User: Which surface of the Treponema phagedenis dipeptidase does this minibinder cover?

Target: MELQRYRYEDTEKNANLPKNKDVRAIGVSSSMECHILQLKDNLPKEVGGIIWMAMANAEHSVYLPFYGNINDTFPAYKIADDTYTPESFYWTMRDLNVKSALNREKYGKNVRAYWNSYEQQLLQTQADRDQHLIQTYKKSGKDAAADYATKIGIEISKDAFTKATQITKELTTYIFGDDAKPKKSDFAPSFMKVEKKK

Starting binder: MDSFELSERVRERLGPGTDLFPIFKVDLDDPPSQGILYVLTYRDQNLRVVIASEDLDRLPNADIEVTGDDIDPADVDRIVAAIDEVLNA

Here is the predicted structure of the unmutated complex.
Amino acid sequence: MELQRYRYEDTEKNANLPKNKDVRAIGVSSSMECHILQLKDNLPKEVGGIIWMAMANAEHSVYLPFYGNINDTFPAYKIADDTYTPESFYWTMRDLNVKSALNREKYGKNVRAYWNSYEQQLLQTQADRDQHLIQTYKKSGKDAAADYATKIGIEISKDAFTKATQITKELTTYIFGDDAKPKKSDFAPSFMKVEKKK
Amino acid sequence: MDSFELSERVRERLGPGTDLFPIFKVDLDDPPSQGILYVLTYRDQNLRVVIASEDLDRLPNADIEVTGDDIDPADVDRIVAAIDEVLNA
């Protein structure tokens, strides 16, 4: 199962559309963020479901999951600045998207593959996190469940932001080197497992 | 053992305010193994804990790795020992 990494401009050509009928892409390539809503009948009513949010253009960004009962977000989301700053989640993802799109094959291919893998790692534990939320709600009440949901959203966001920042630095370095002397291999984030050369 | 029970039993050993939450499914190389990356809240720090095994049915021999920014090595040892005791109980 894969979360769809798509833009509406490209969705007709992309076979990775979400398979869940309750999951819909909300956004366009020029928007500040894109959403997929995942409804979950087994969660407490105060939670409702999960919103998967990607900052900037989703093509080279990452969808991160947030329960409906969170009451805070990672600080980098809260920076609304007209001038580029690497402390902003939006600007970091915008920067990565713009650079990746300069050459979607050589620069962007493994950025997209890394974020796809990142999303799959989250999806593979989503049921465990859901059950942990349900048990917290049952044993400690709605405020404890909201605290858990908020903490998980912040910690996932912090991890993704750290990785996005590093990948953008690595891609920037790669592009400057490629401009000076064309590289034979495509860019790949250092966090990504790549096939070993023979 | 599910992650809620794991978190409770680890908290019994490491004290109030300790919480352990599952984040990522991970696959490791050398040797090939599968595991889960958790966030551990410990003494107002949020740490990363990977618990992995070549055979998930043989958790008593799981590899436990704790990482974090500026973490005290003594705290790492204490956390690993606590998790290992829970997994081997």
């Amino acid at each position: 199962m894969e979360l769809q990494r798509y833009r509406y401009e490209d969705t007709e050509k992309n076979a990775n559309l979400p398979k869940n009928k309750d999951v819909r892409a909300i956004g366009v390539s020029s928007s500040m963020e894109c959403h997929i809503l995942q409804l979950k009948d087994n969660l407490p009513k105060e939670v409702g479901g999960i919103i998967w949010m990607a900052m900037a253009n989703a093509e080279h960004s990452v969808y991160l999951p947030f329960y409906g009962n969170i009451n805070d977000t990672f600080p980098a989301y809260k920076i609304a600045d007209d001038t580029y700053t690497p402390e902003s989640f939006y600007w970091t993802m915008r920067d990565l998207n713009v650079k990746s799109a300069l050459n979607r094959e050589k620069y962007g291919k493994n950025v997209r593959a890394y974020w796809n893998s990142y999303e799959q790692q989250l999806l593979q534990t989503q049921a465990d996190r859901d059950q942990h939320l349900i048990q917290t709600y049952k044993k400690s009440g709605k405020d404890a469940a909201a605290d858990y949901a908020t903490k998980i959203g912040i910690e996932i966001s912090k991890d993704a932001f750290t990785k996005a920042t590093q990948i953008t630095k690595e891609l920037t370095t790669y592009i400057f080197g490629d401009d000076a002397k064309p590289k034979k291999s495509d860019f790949a984030p250092s966090f990504m497992k790549v096939e070993k050369k023979k | 053992m599910d992650s809620f029970e794991l978190s409770e039993r680890v908290r019994e050993r490491l004290g109030p305010g300790t919480d352990l939450f599952p984040i990522f499914k991970v696959d490791l190389d050398d040797p090939p193994s599968q595991g889960i990356l958790y966030v551990l809240t410990y003494r107002d720090q949020n740490l990363r804990v990977v618990i992995a095994s070549e055979d998930l049915d043989r958790l008593p021999n799981a590899d436990i790795e704790v990482t974090g920014d500026d973490i005290d090595p003594a705290d790492v040892d204490r956390i690993v020992a606590a998790i290992d005791e829970v997994l081997n109980a």

Advisor: It covers a mostly helical face. The binder's first strand runs past target Y118, L122, I152 and I156, with backbone hydrogen bonds to Q121, T125 and R129, while its first helix sits against target H132. The structures and binding effects here are computed best guesses, with nothing measured.

User: How does binding shift with the binder substitutions V26→I and V39→L?

Advisor: It is predicted to shift sharply downward. Position 26, in the first strand, loses a faint contact with target Q121. L39, in the second, still meets target E155, but nearby binder T41 loses its hydrogen bond to target K151. The starting design remains the current lead.

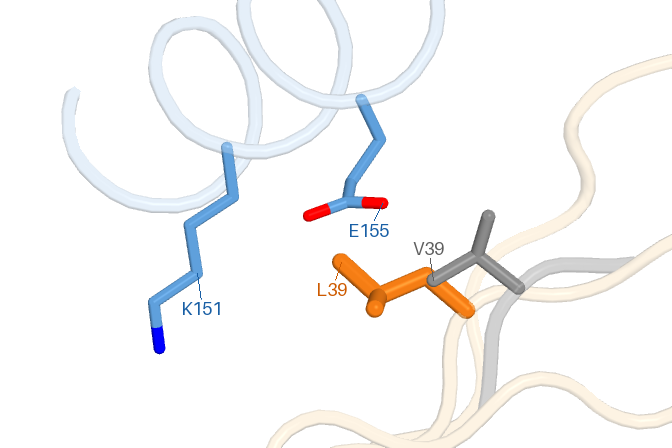
V39→L near target K151 and E155, with the old side chain gray, the new one orange and target residues blue. In every panel, a dashed line is a polar contact in that particular model; a bond that most other predictions lack is treated as absent in the text.

User: If we make F21→L and I23→L, do we lose affinity?

Advisor: No, predicted affinity rises, and this becomes the current lead. In the first strand, L21 keeps the ring's contacts with target H132, Y148, K151 and I152. L23 keeps its backbone bonds and contact with target I156, trading I152 for E155. Leucine may fit this largely nonpolar patch better, though neither substitution is tested alone.

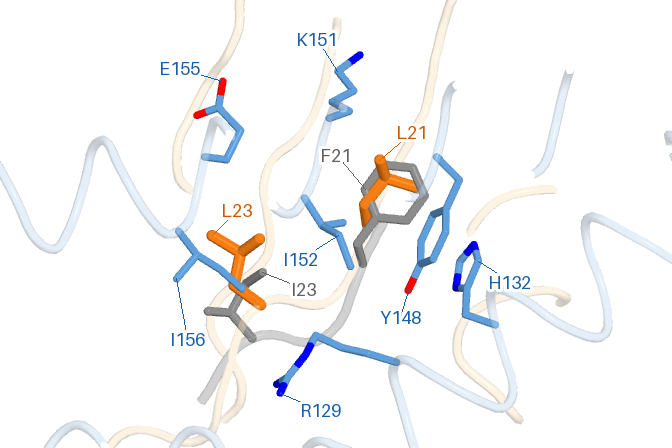
F21→L and I23→L among target Y148, I152, E155 and I156.

User: Is F24→M with S33→P an upgrade?

Advisor: No, a large predicted downgrade, with no reliable placement on the target. Binder F24 lies against target Y118, L122 and D159, while loop residue S33 has no lasting contact. Proline might distort that loop, but this trial cannot separate the two effects.

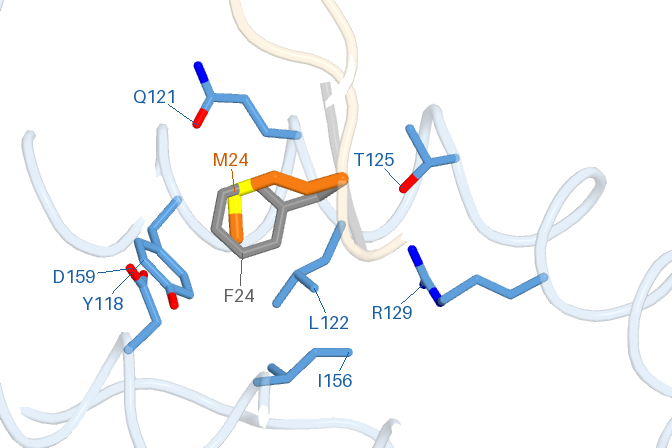
F24→M overlaid on the earlier pose, near target Y118, L122 and D159.

User: F4→N, L21→F and L37→F: good idea or bad idea?

Advisor: Bad idea; modelled binding drops steeply and the docking becomes uncertain. Asparagine removes a helix ring that rests on target H132, Q135, T136 and K139, and F37 adds bulk where leucine grazes target D159. F21 restores a residue the starting design accommodates, so the other two are likelier causes.

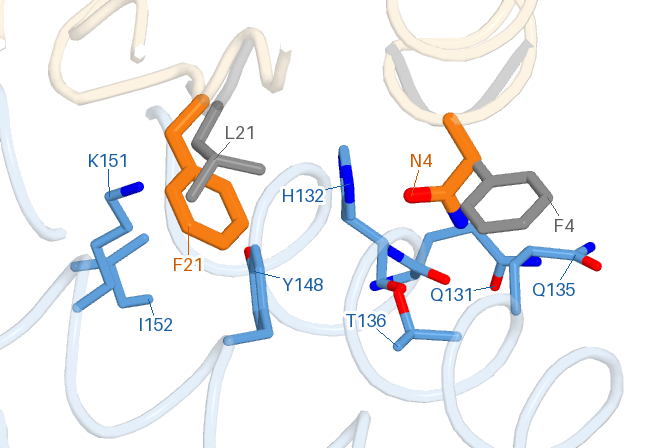
L21→F and F4→N overlaid on the earlier pose, near target H132, Q135 and Y148.

User: After S3→E, L21→G and D30→P, does binding go down?

Advisor: Yes, it is expected to go far down, with no dependable complex. Glycine strips away the side chain facing target Y148 and I152, a plausible cost. However, the trial also replaces a serine bonded to target H132 and a loop aspartate brushing target K196.

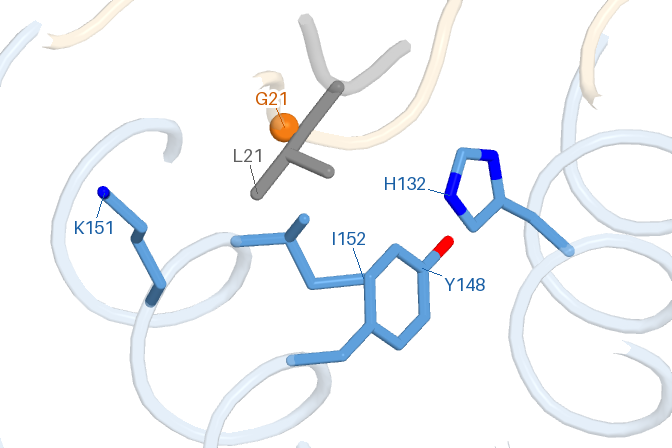
L21→G overlaid on the earlier pose, near target Y148 and I152.

User: How does binding shift with S3→H and V39→L?

Advisor: Steeply downward in the prediction, which leaves the binder's position unsettled. Histidine may not reproduce serine's hydrogen bond to target H132. L39, facing target E155, now appears in two large losses, though never alone.

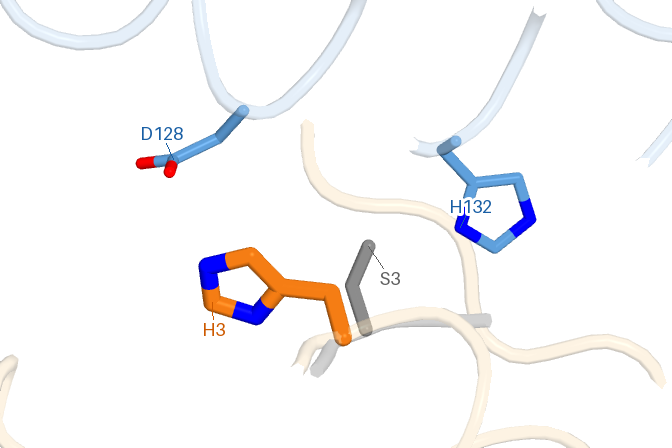
S3→H near target D128 and H132.

User: Do we lose affinity with L21→P and K25→R?

Advisor: Yes, predicted affinity falls heavily, and no convincing arrangement emerges. Proline lacks a backbone NH and may bend the first strand where it meets target Y148 and I152. Arginine also replaces a lysine lying along target Q124 and T125.

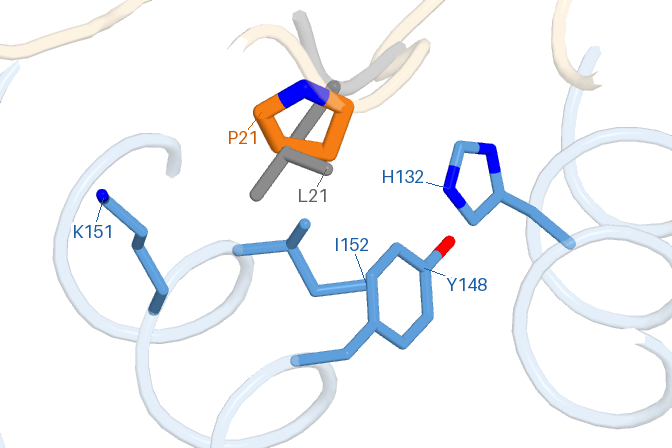
L21→P overlaid on the earlier pose, near target Y148 and I152.

User: Is S7→H with P22→L an upgrade?

Advisor: No, a severe predicted downgrade, without a trustworthy pose. Binder P22 nestles against target R129 and H132, while S7 only skims H132. Proline's compact ring may suit that spot, or histidine may crowd it.

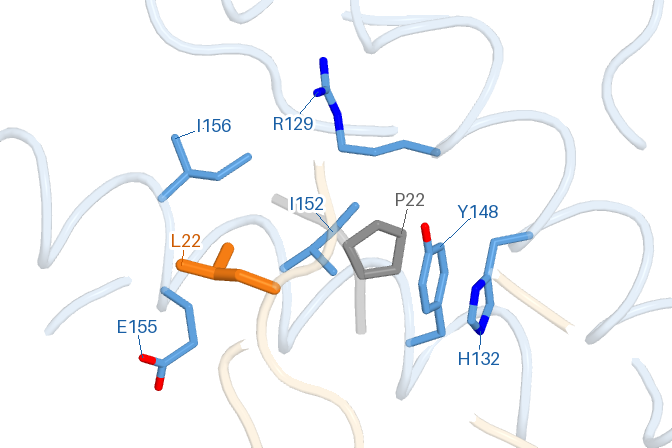
P22→L overlaid on the earlier pose, near target R129 and H132.

User: F4→W, D19→E and V39→N: good or bad for binding?

Advisor: Neither, really; computed binding holds about steady, and the current lead stays. W4 still covers target H132, Q135 and K139, suggesting another ring can serve. Binder E19 makes no stable contact, N39 still meets target E155, and binder T41 loses its bond to target K151.

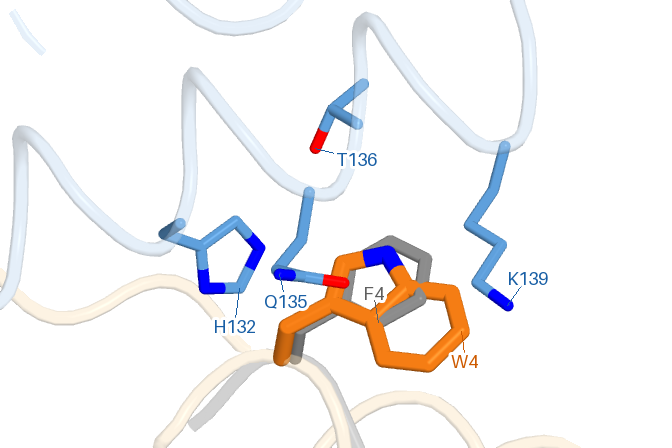
F4→W near target H132, Q135, T136 and K139.

User: After S7→N, F24→M and P31→A, does binding go down?

Advisor: No, it is predicted to go up, and all three enter the current lead. M24 keeps target Y118 and L122 but leaves D159; flexible, nonpolar methionine plausibly suits that pair. Binder N7 still skims target H132, and A31 has no stable contact. New hydrogen bonds join binder S3 and D27 to target D128 and Q121 respectively, although binder L23 loses one to target T125. No single substitution can take the credit.

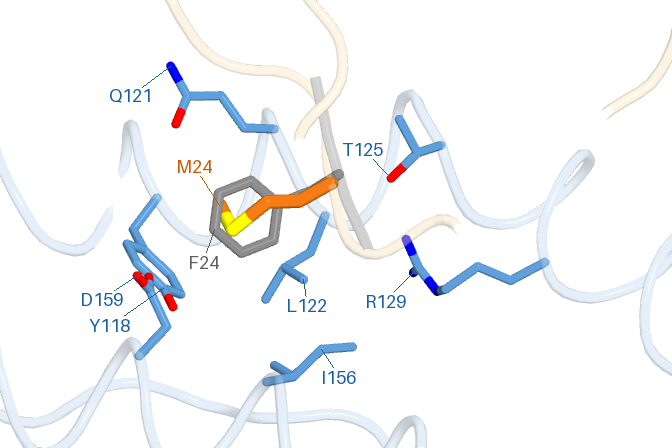
F24→M near target Y118, L122 and D159.

User: How does binding shift with F4→I and R48→M?

Advisor: The modelled shift is downward. I4 reaches target Q131 but gives up T136, K139 and the backbone bond to H132. In the third strand, uncharged M48 loses arginine's salt bridge to target D159. Either substitution could contribute.

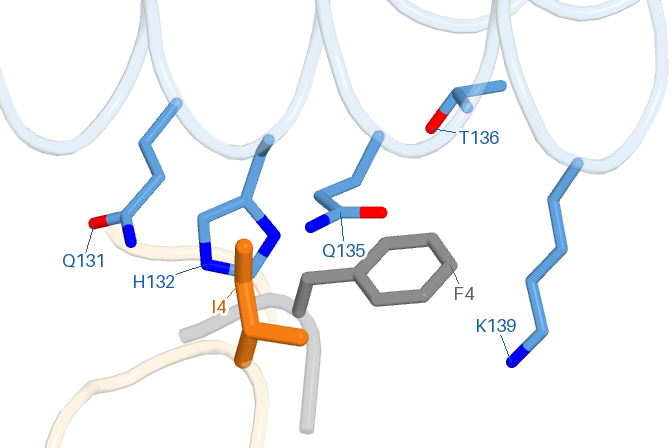
F4→I near target Q131, H132 and Q135.

User: If we make L21→Q and L23→N, do we lose affinity?

Advisor: Yes, expected affinity falls sharply, and the binder has no clear placement. Both leucines touch target I152, with Y148 and I156 alongside. Polar amides probably pay too much for shedding water against this patch.

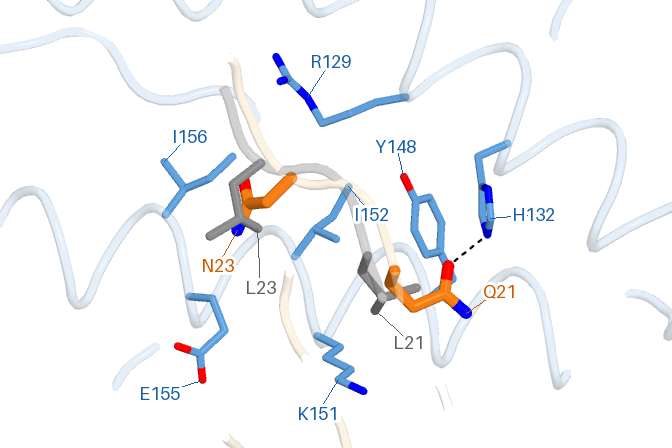
L21→Q and L23→N near target Y148, I152 and I156.

User: Is E8→Q with L23→K an upgrade?

Advisor: No, a large computed downgrade. In the first helix, Q8 loses the salt bridge to target K139. K23 keeps leucine's contacts and even bonds to the backbone of target E155, but brings a charge beside I152 and I156. That cost may outweigh the added contacts.

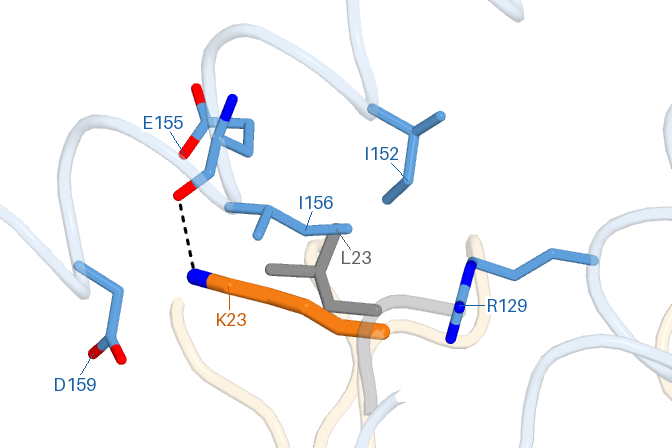
L23→K near target I152, E155, I156 and D159.

User: L21→S, K25→P and A31→D: good idea or bad idea?

Advisor: Bad idea; predicted binding drops. Small, polar S21 hydrogen-bonds to target Y148 but lets go of H132, K151 and I152. P25 loses lysine's bond to target Q124, and D31 has no lasting contact. Binder S3 also loses its bonds to target D128 and H132, so the cost may extend to the helix.

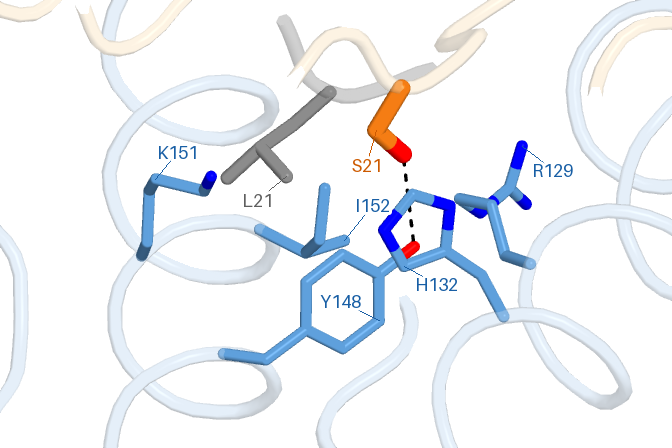
L21→S near target H132, Y148 and I152.

User: After F4→Y, V39→H and R48→K, does binding go down?

Advisor: No, it is expected to stay about level, and the current lead stands. Y4 preserves the ring's contacts, and H39 still meets target K151 and E155. Salt bridges from binder positions 48 and 8 to target D159 and K139 disappear, suggesting neither is essential.

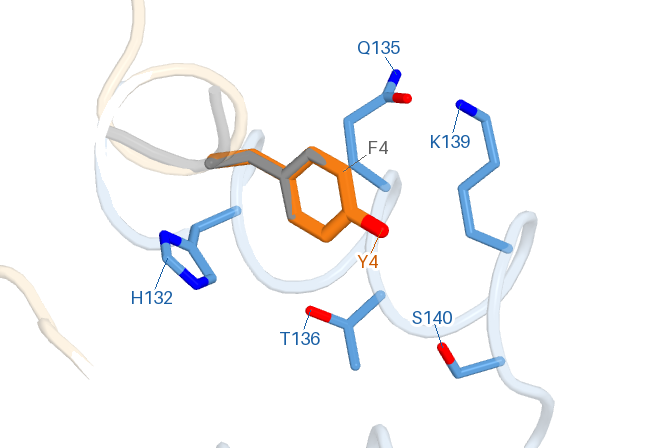
F4→Y near target H132, Q135, T136 and K139.

User: How does binding shift with F4→I and T41→S?

Advisor: It hardly shifts in the prediction, so neither is kept. I4 again lies against target Q131, H132 and Q135, and second-strand S41 retains the hydrogen bond to target K151. Isoleucine's tolerance here points toward R48→M in the earlier loss, without proving it.

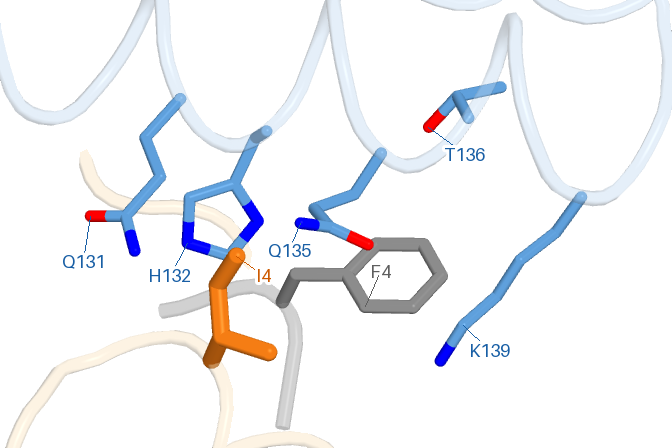
F4→I near target Q131, H132 and Q135.

User: Do we lose affinity with K25→L and D27→F?

Advisor: No, predicted affinity rises, and both join the current lead. L25 gives up target Q124 but pairs backbone to backbone with Q121. F27 trades a hydrogen bond for packing against target Q121, K193, V194 and E195, and binder D29 gains a salt bridge to K193. The broad ring may extend the interface onto this target loop, though the substitutions are only tested together.

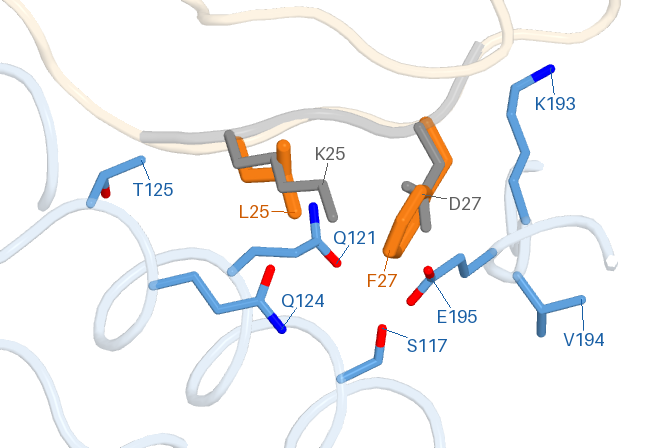
K25→L and D27→F near target Q121, K193, V194 and E195.

User: Which design is best overall?

Advisor: The one carrying S7→N, F21→L, I23→L, F24→M, K25→L, D27→F and P31→A, predicted to bind far better than the start.

Final binder: MDSFELNERVRERLGPGTDLLPLMLVFLDDAPSQGILYVLTYRDQNLRVVIASEDLDRLPNADIEVTGDDIDPADVDRIVAAIDEVLNA

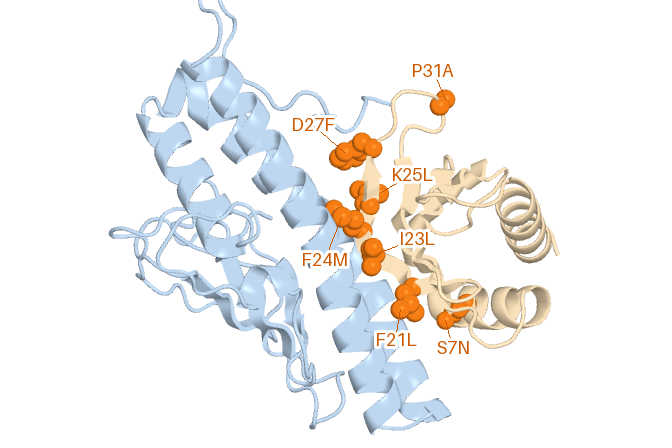
The final complex, with the target pale blue, the binder pale orange and side chains that differ from the start as orange spheres.

User: What does this target want from a binder?

Advisor: The predictions favor a largely nonpolar first strand whose backbone bonds to target Q121 and R129. That means leucines at binder 21 and 23 against target Y148, I152 and I156, proline at 22, methionine at 24 against target Y118 and L122, and leucine at 25 with phenylalanine at 27 reaching the target loop. In the binder's helix, they favor S3 bonding to target D128 and H132, and a ring or isoleucine at 4.

They disfavor polar, charged or tiny side chains at binder 21 and 23, and proline at 21. Leucine at 39 and losing the positive charge at 48 are also suspect. Every trial combines substitutions, so these individual preferences remain inferences.